# A minibinder for glutaredoxin arsenate reductase

The target is glutaredoxin arsenate reductase.

Target sequence: MIKVLFVCIHNSARSQIAEELLKKYGGENFGVQSAGLEPGILNPLAVEVLKEEGIDITGKQTQSVFDIFKEGKLFNYVVTVCDEGNSQRCPIFPGQTSRIHWSFKDPSSFTGTYEENLAQTRAVKEEIKEAVLAFIEMIDIKTKRIQQRCVFNLETIQLF

Starting binder sequence: GRLRRELERALRRAKRALRAARRSGASEDAALALMDQVYALVRVLRALGDPRYEELIDDGVELLKMMLYADDREGRRRYVREAARWIREVERAI

None of these binders has been made or tested; every structure and binding effect here is a prediction.

## Helix 2 and the target's P94 loop

We begin with D36N and Y39F, which the model finds less likely to bind than the starting design, our template. Both positions lie on binder helix 2. D36 hydrogen-bonds to the backbone of target G95, while Y39 rests against target F69, G72, L74 and P94 and hydrogen-bonds to the K73 backbone. The pair removes a charge and a hydroxyl, either of which may matter, and no reliable complex emerges.

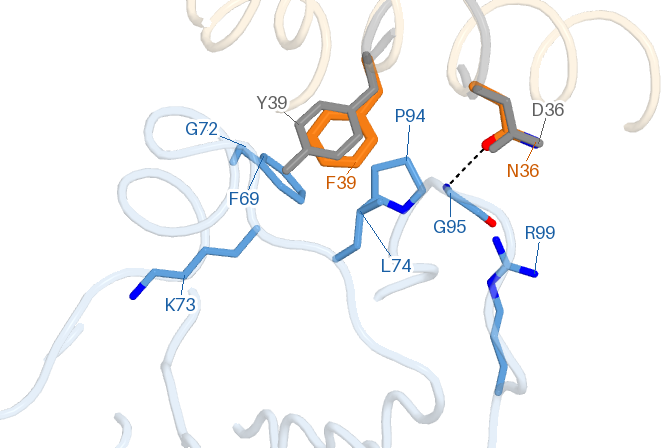
Y39F and D36N near target F69, K73, P94 and G95, with old side chains gray, new ones orange and target residues blue. Dashes in these pictures mark polar contacts in a single prediction; the text counts only contacts that most of the models share.

Next come Y39V and L64Y, and predicted binding is again less likely. L64, on binder helix 3, lies against target F69. Valine lacks the reach of Y39, and a tyrosine at 64 may crowd the target's ring, but the model cannot place this variant with confidence.

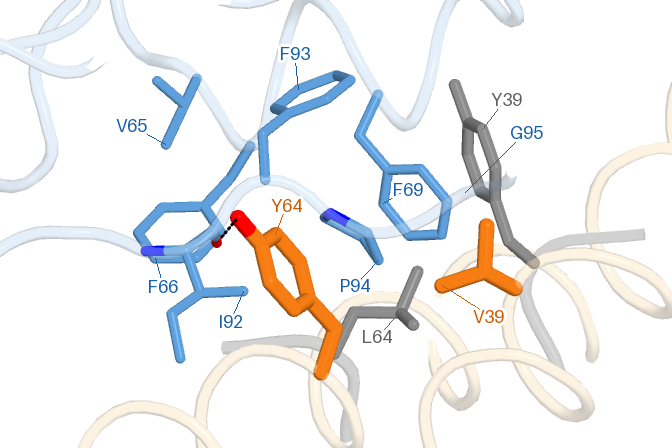
Y39V and L64Y near target F66, F69 and P94.

With D36T, Y39W and L68A, the modelled chance of binding falls sharply. Binder L68, on helix 3, touches target F66, F69 and I92, a hydrophobic patch that alanine could hardly cover. Both helix 2 hydrogen bonds are also at risk, and the pose becomes uncertain.

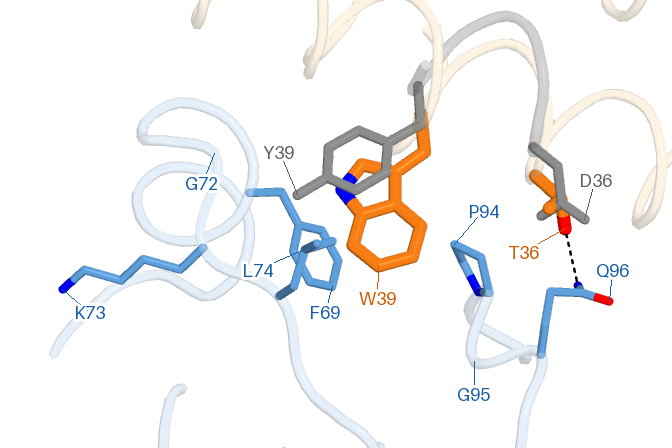
Y39W and D36T near target F69, K73, P94 and G95.

## The binder's face around target F69

Step 4 brings R46K, V61M and L68F, leaving the design less likely to bind, by the model. Binder F68 keeps leucine's partners and adds target L37, V65, F93 and P94. But K46 retains only arginine's hydrogen bond to the target K70 backbone, giving up its packing on K70 and E71. Binder M61 loses valine's contact with target F66, and binder D58 loses its salt bridge to K70. Those losses may outweigh the wider hydrophobic contact.

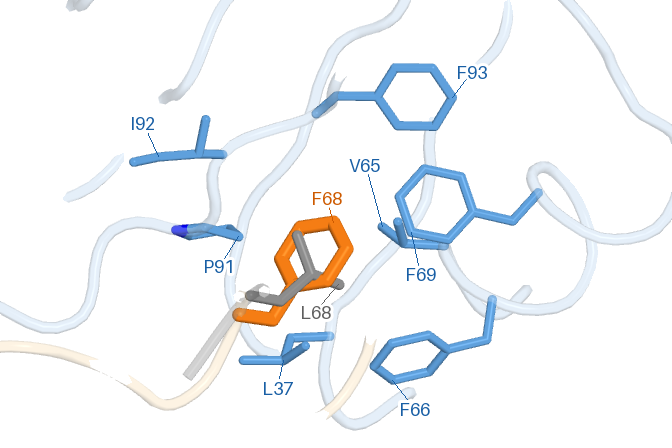
L68F among target L37, F66, F69, I92 and F93.

L32R, D36W and R43H, all on helix 2, make binding far less likely in the model. In the template, L32 grazes target I92, and R43 lies against target G72 and L74, hydrogen-bonding to the G72 backbone. No dependable pose remains. Putting a bulky ring in place of D36 is one possible cause.

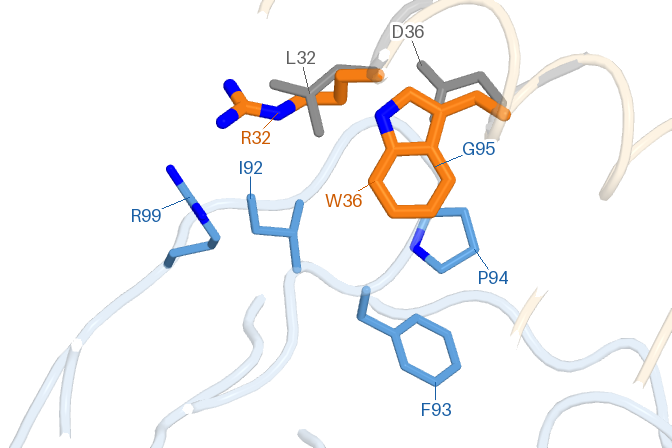
D36W and L32R laid onto the template's pose, near target I92, G95 and R99.

The model rates Y39K with L68Y much less likely to bind. Lysine brings a charge where a ring lay against target F69 and P94, and tyrosine needs more room than leucine beside target I92. With no trustworthy complex, we cannot separate their effects.

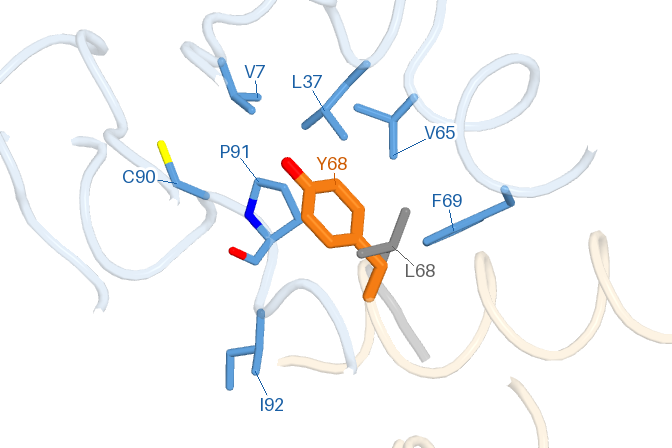
L68Y overlaid on the template's pose, near target L37, F69 and I92.

For Y39L, R43S and R46E, the predicted likelihood of binding drops steeply. The original side chains hydrogen-bond to the backbone at target K73, G72 and K70, respectively. Leucine cannot donate such a bond, serine is short, and glutamate is a poor partner for a backbone carbonyl. That may be why the pose is unresolved.

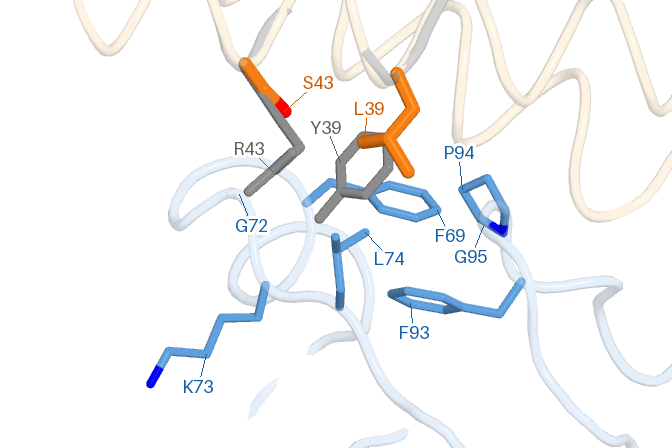
Y39L and R43S laid onto the template's pose, near target G72, K73 and L74.

Step 8 tries Y39T and R43N, a pair far less likely to bind, by the model. Both replacements can form hydrogen bonds, but they may be too short to reach target G72 and K73. The model settles on no clear arrangement.

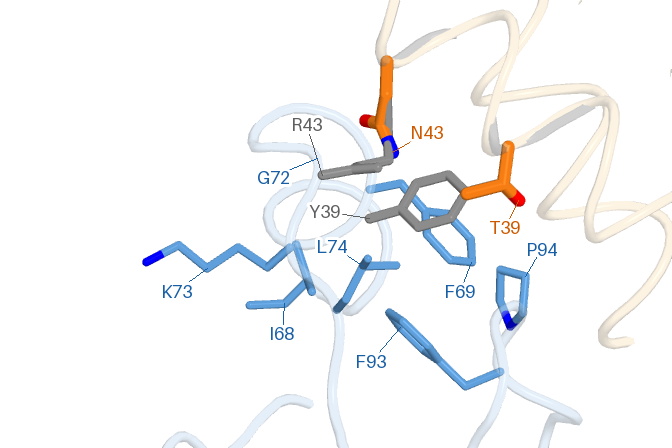
Y39T and R43N overlaid on the template's pose, near target F69, G72 and K73.

Combining Y39D, V61K and L68Y also makes predicted binding much less likely. Binder V61 normally nestles against target F66, F69 and K70. This variant puts charges at two positions that cover the F69 ring, plausibly at a high cost in lost hydration, and it has no reliable pose.

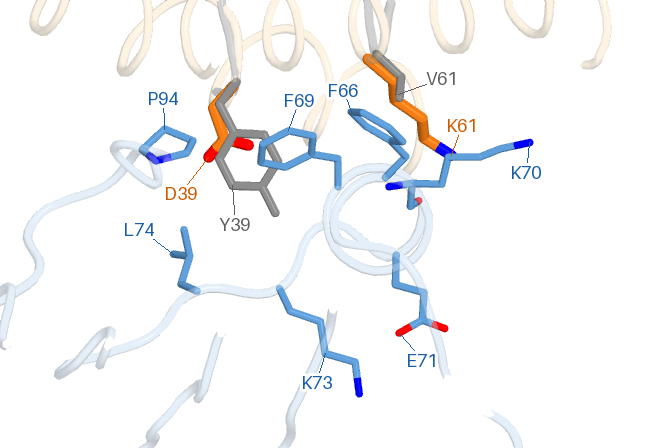
Y39D and V61K laid onto the template's pose, near target F66, F69 and K70.

## Target F66 and the surrounding charges

At step 10, K65R and W86E make the design more likely to bind, by the model. Binder R65, on helix 3, lies against target F66 as lysine did. Position 86, on helix 4, has no lasting target contact before or after, and binder R46 stops packing on target K70. Arginine's flat end may suit an aromatic ring, but the contacts do not explain the gain. We carry both changes into the template.

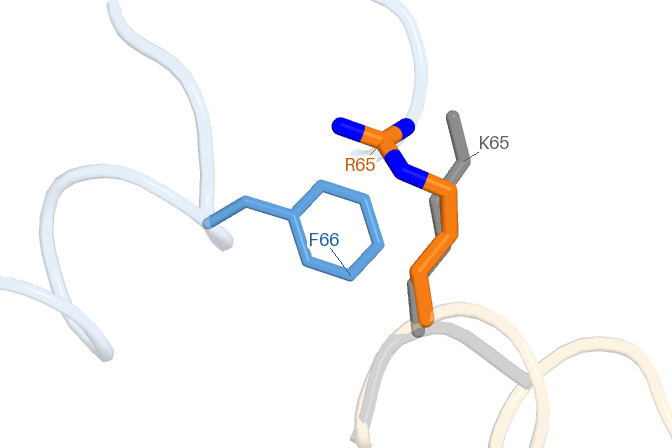
K65R beside target F66.

D36N and Y39M leave this template far less likely to bind in the prediction. Here binder D36 forms a salt bridge with target R99 alongside its bond to G95. Asparagine cannot supply that charge, methionine cannot replace tyrosine's hydrogen bond to target K73, and the pose is uncertain.

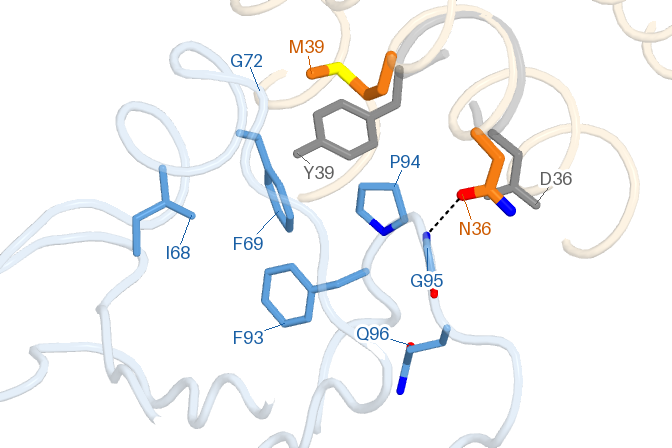
Y39M and D36N near target F69, G72, P94 and G95.

After E54D and V61K, both on helix 3, the model sees a much lower chance of binding. Binder E54 only brushes target K70, whereas V61 sits against it and both neighboring phenylalanines. No convincing complex appears; a lysine at 61 may be repelled by K70 and poorly suited to those rings.

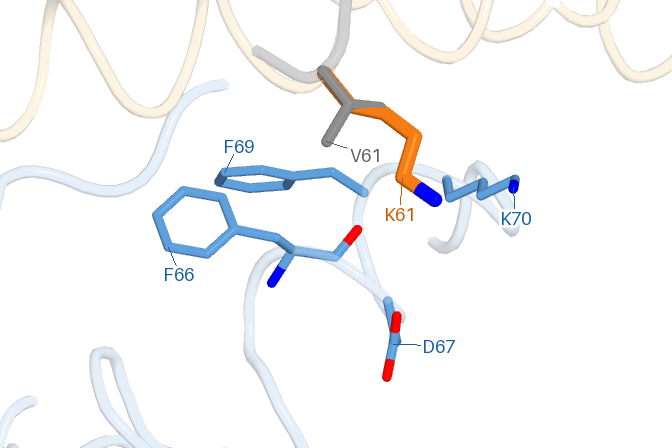
V61K overlaid on the template's pose, near target F66, F69 and K70.

Now consider V61L and D71E: far less likely to bind, the model says. Binder E71, in a loop, keeps aspartate's salt bridge to target R89 and adds packing there, while binder L68 reaches target L37. But L61 touches only target K70, abandoning F66 and F69. The binder also loses the D58 salt bridge to target K70 and the Y69 hydrogen bond to target E38. Even similar side chains seem able to unsettle this fit.

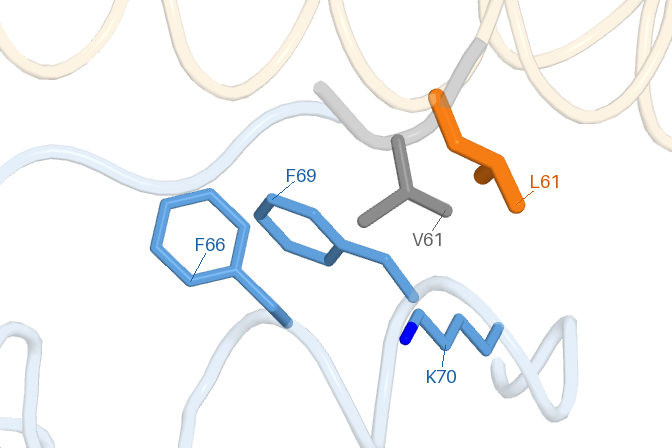
V61L near target F66, F69 and K70.

R46K with V61I lowers the modelled likelihood of binding. Binder K46 keeps the backbone bond to target K70 and adds packing on K70 and E71, and binder Y69 reaches target L37. Yet I61 loses target F66, as methionine and leucine did. This suggests that valine's compact shape suits the spot, although position 61 never changes alone.

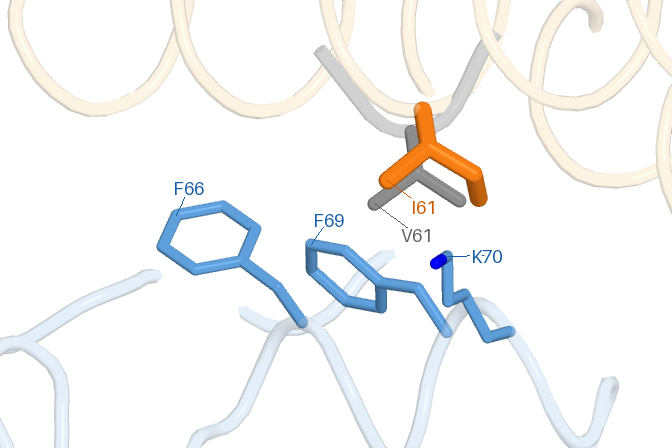
V61I near target F66, F69 and K70.

## The target's backbone at G72 and I92

Step 15 introduces R43I and L68Q, and the model judges binding more likely. Binder I43 still lies against target G72 and L74, without arginine's hydrogen bond. Binder Q68 gives up target F69, keeps F66, and adds L37 and I92. It hydrogen-bonds to the backbone of target I92, while its own backbone bonds to target R89. Binder Y39 also gains target F93, and binder L64 gains target P94.

Glutamine may suit this site because its carbon chain can pack while its amide finds a backbone partner. We cannot divide the credit, and both changes enter the template.

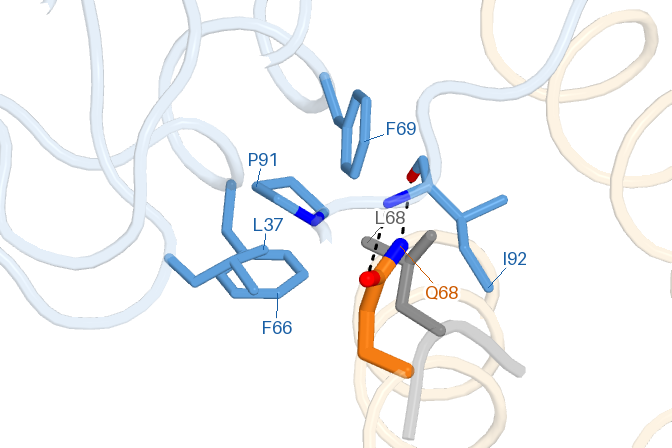
L68Q among target L37, F66, P91 and I92.

With E6R, V42I and I43Q, the design becomes more likely to bind, by the model. Binder Q43 keeps the packing on target G72 and L74 and restores the hydrogen bond to the G72 backbone. Binder I42 grazes target K70 as well as the F69 that valine brushed. Position 6, on helix 1, makes no persistent target contact either way. The restored bond is a plausible explanation, and all three changes join the template.

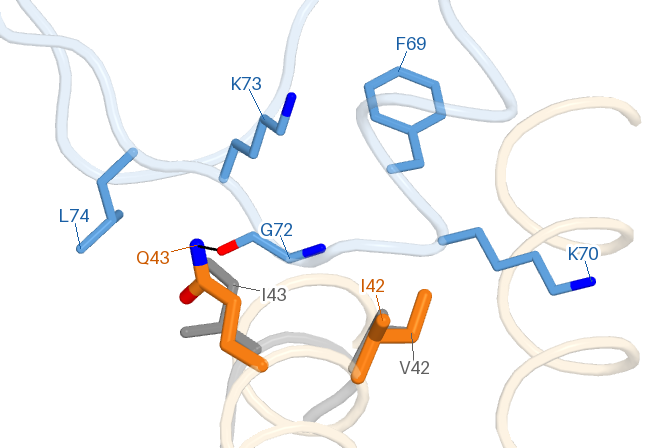
I43Q and V42I near target F69, K70, G72 and L74.

M35F, Y39H and E54W give a design that the model considers far less likely to bind. On helix 2, F35 adds target F93 to methionine's contacts with I92 and P94. But H39 holds only target P94, losing F69, G72, F93 and the K73 hydrogen bond. Binder W54 forfeits the salt bridge that E54 makes with target K70 in this template. Nearby, binder Q43 loses target G72 as binder R46 reaches it, and binder L32 moves from target I92 to R99. The extra ring contact apparently cannot repay these losses.

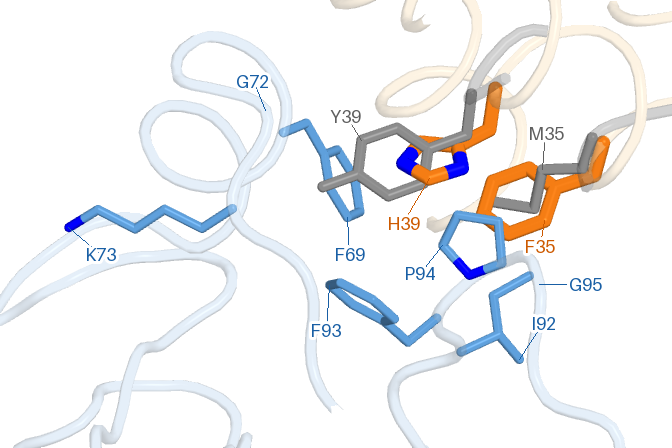
Y39H and M35F near target F69, G72, F93 and P94.

## The whole interface

The best design comes from step 16 and carries E6R, V42I, R43Q, K65R, L68Q and W86E relative to the start. By the model, it is far more likely to bind than the starting design, and its interface is predicted with confidence.

Final binder sequence: GRLRRRLERALRRAKRALRAARRSGASEDAALALMDQVYALIQVLRALGDPRYEELIDDGVELLRMMQYADDREGRRRYVREAAREIREVERAI

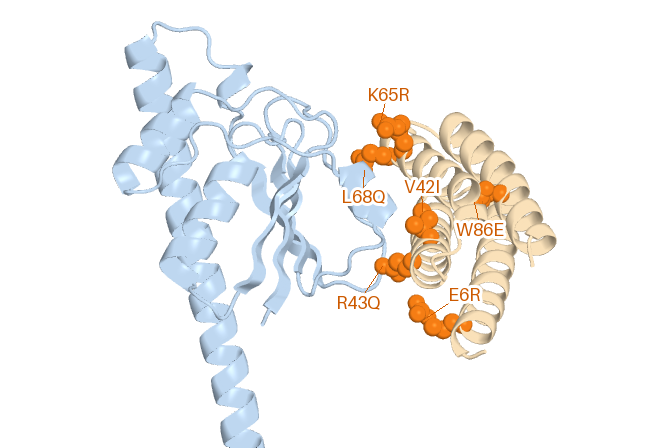
The final complex, with the target pale blue, the binder pale orange and side chains that differ from the start as orange spheres.

So what does this target want? The predictions favor a snug hydrophobic center, with binder M35, Y39, V61 and L64 covering target F66, F69, I92 and P94, and binder R65 resting on F66. They favor tyrosine at 39 and valine at 61: every variant replacing either fares worse, though always alongside other changes.

Around that center, they favor side chains that reach the target's backbone: binder D36 to G95, Y39 to K73, Q43 to G72, R46 to K70 and Q68 to I92. The bond from position 43 appears dispensable, since isoleucine is tolerated there. At the rim, acidic binder residues meet target charges, with D36 pairing with R99, E54 and D58 with K70, and D71 with R89.

The predictions argue against charges at binder positions 39 and 61, larger side chains at 61, and extra aromatic bulk that comes at the expense of these hydrogen bonds and salt bridges.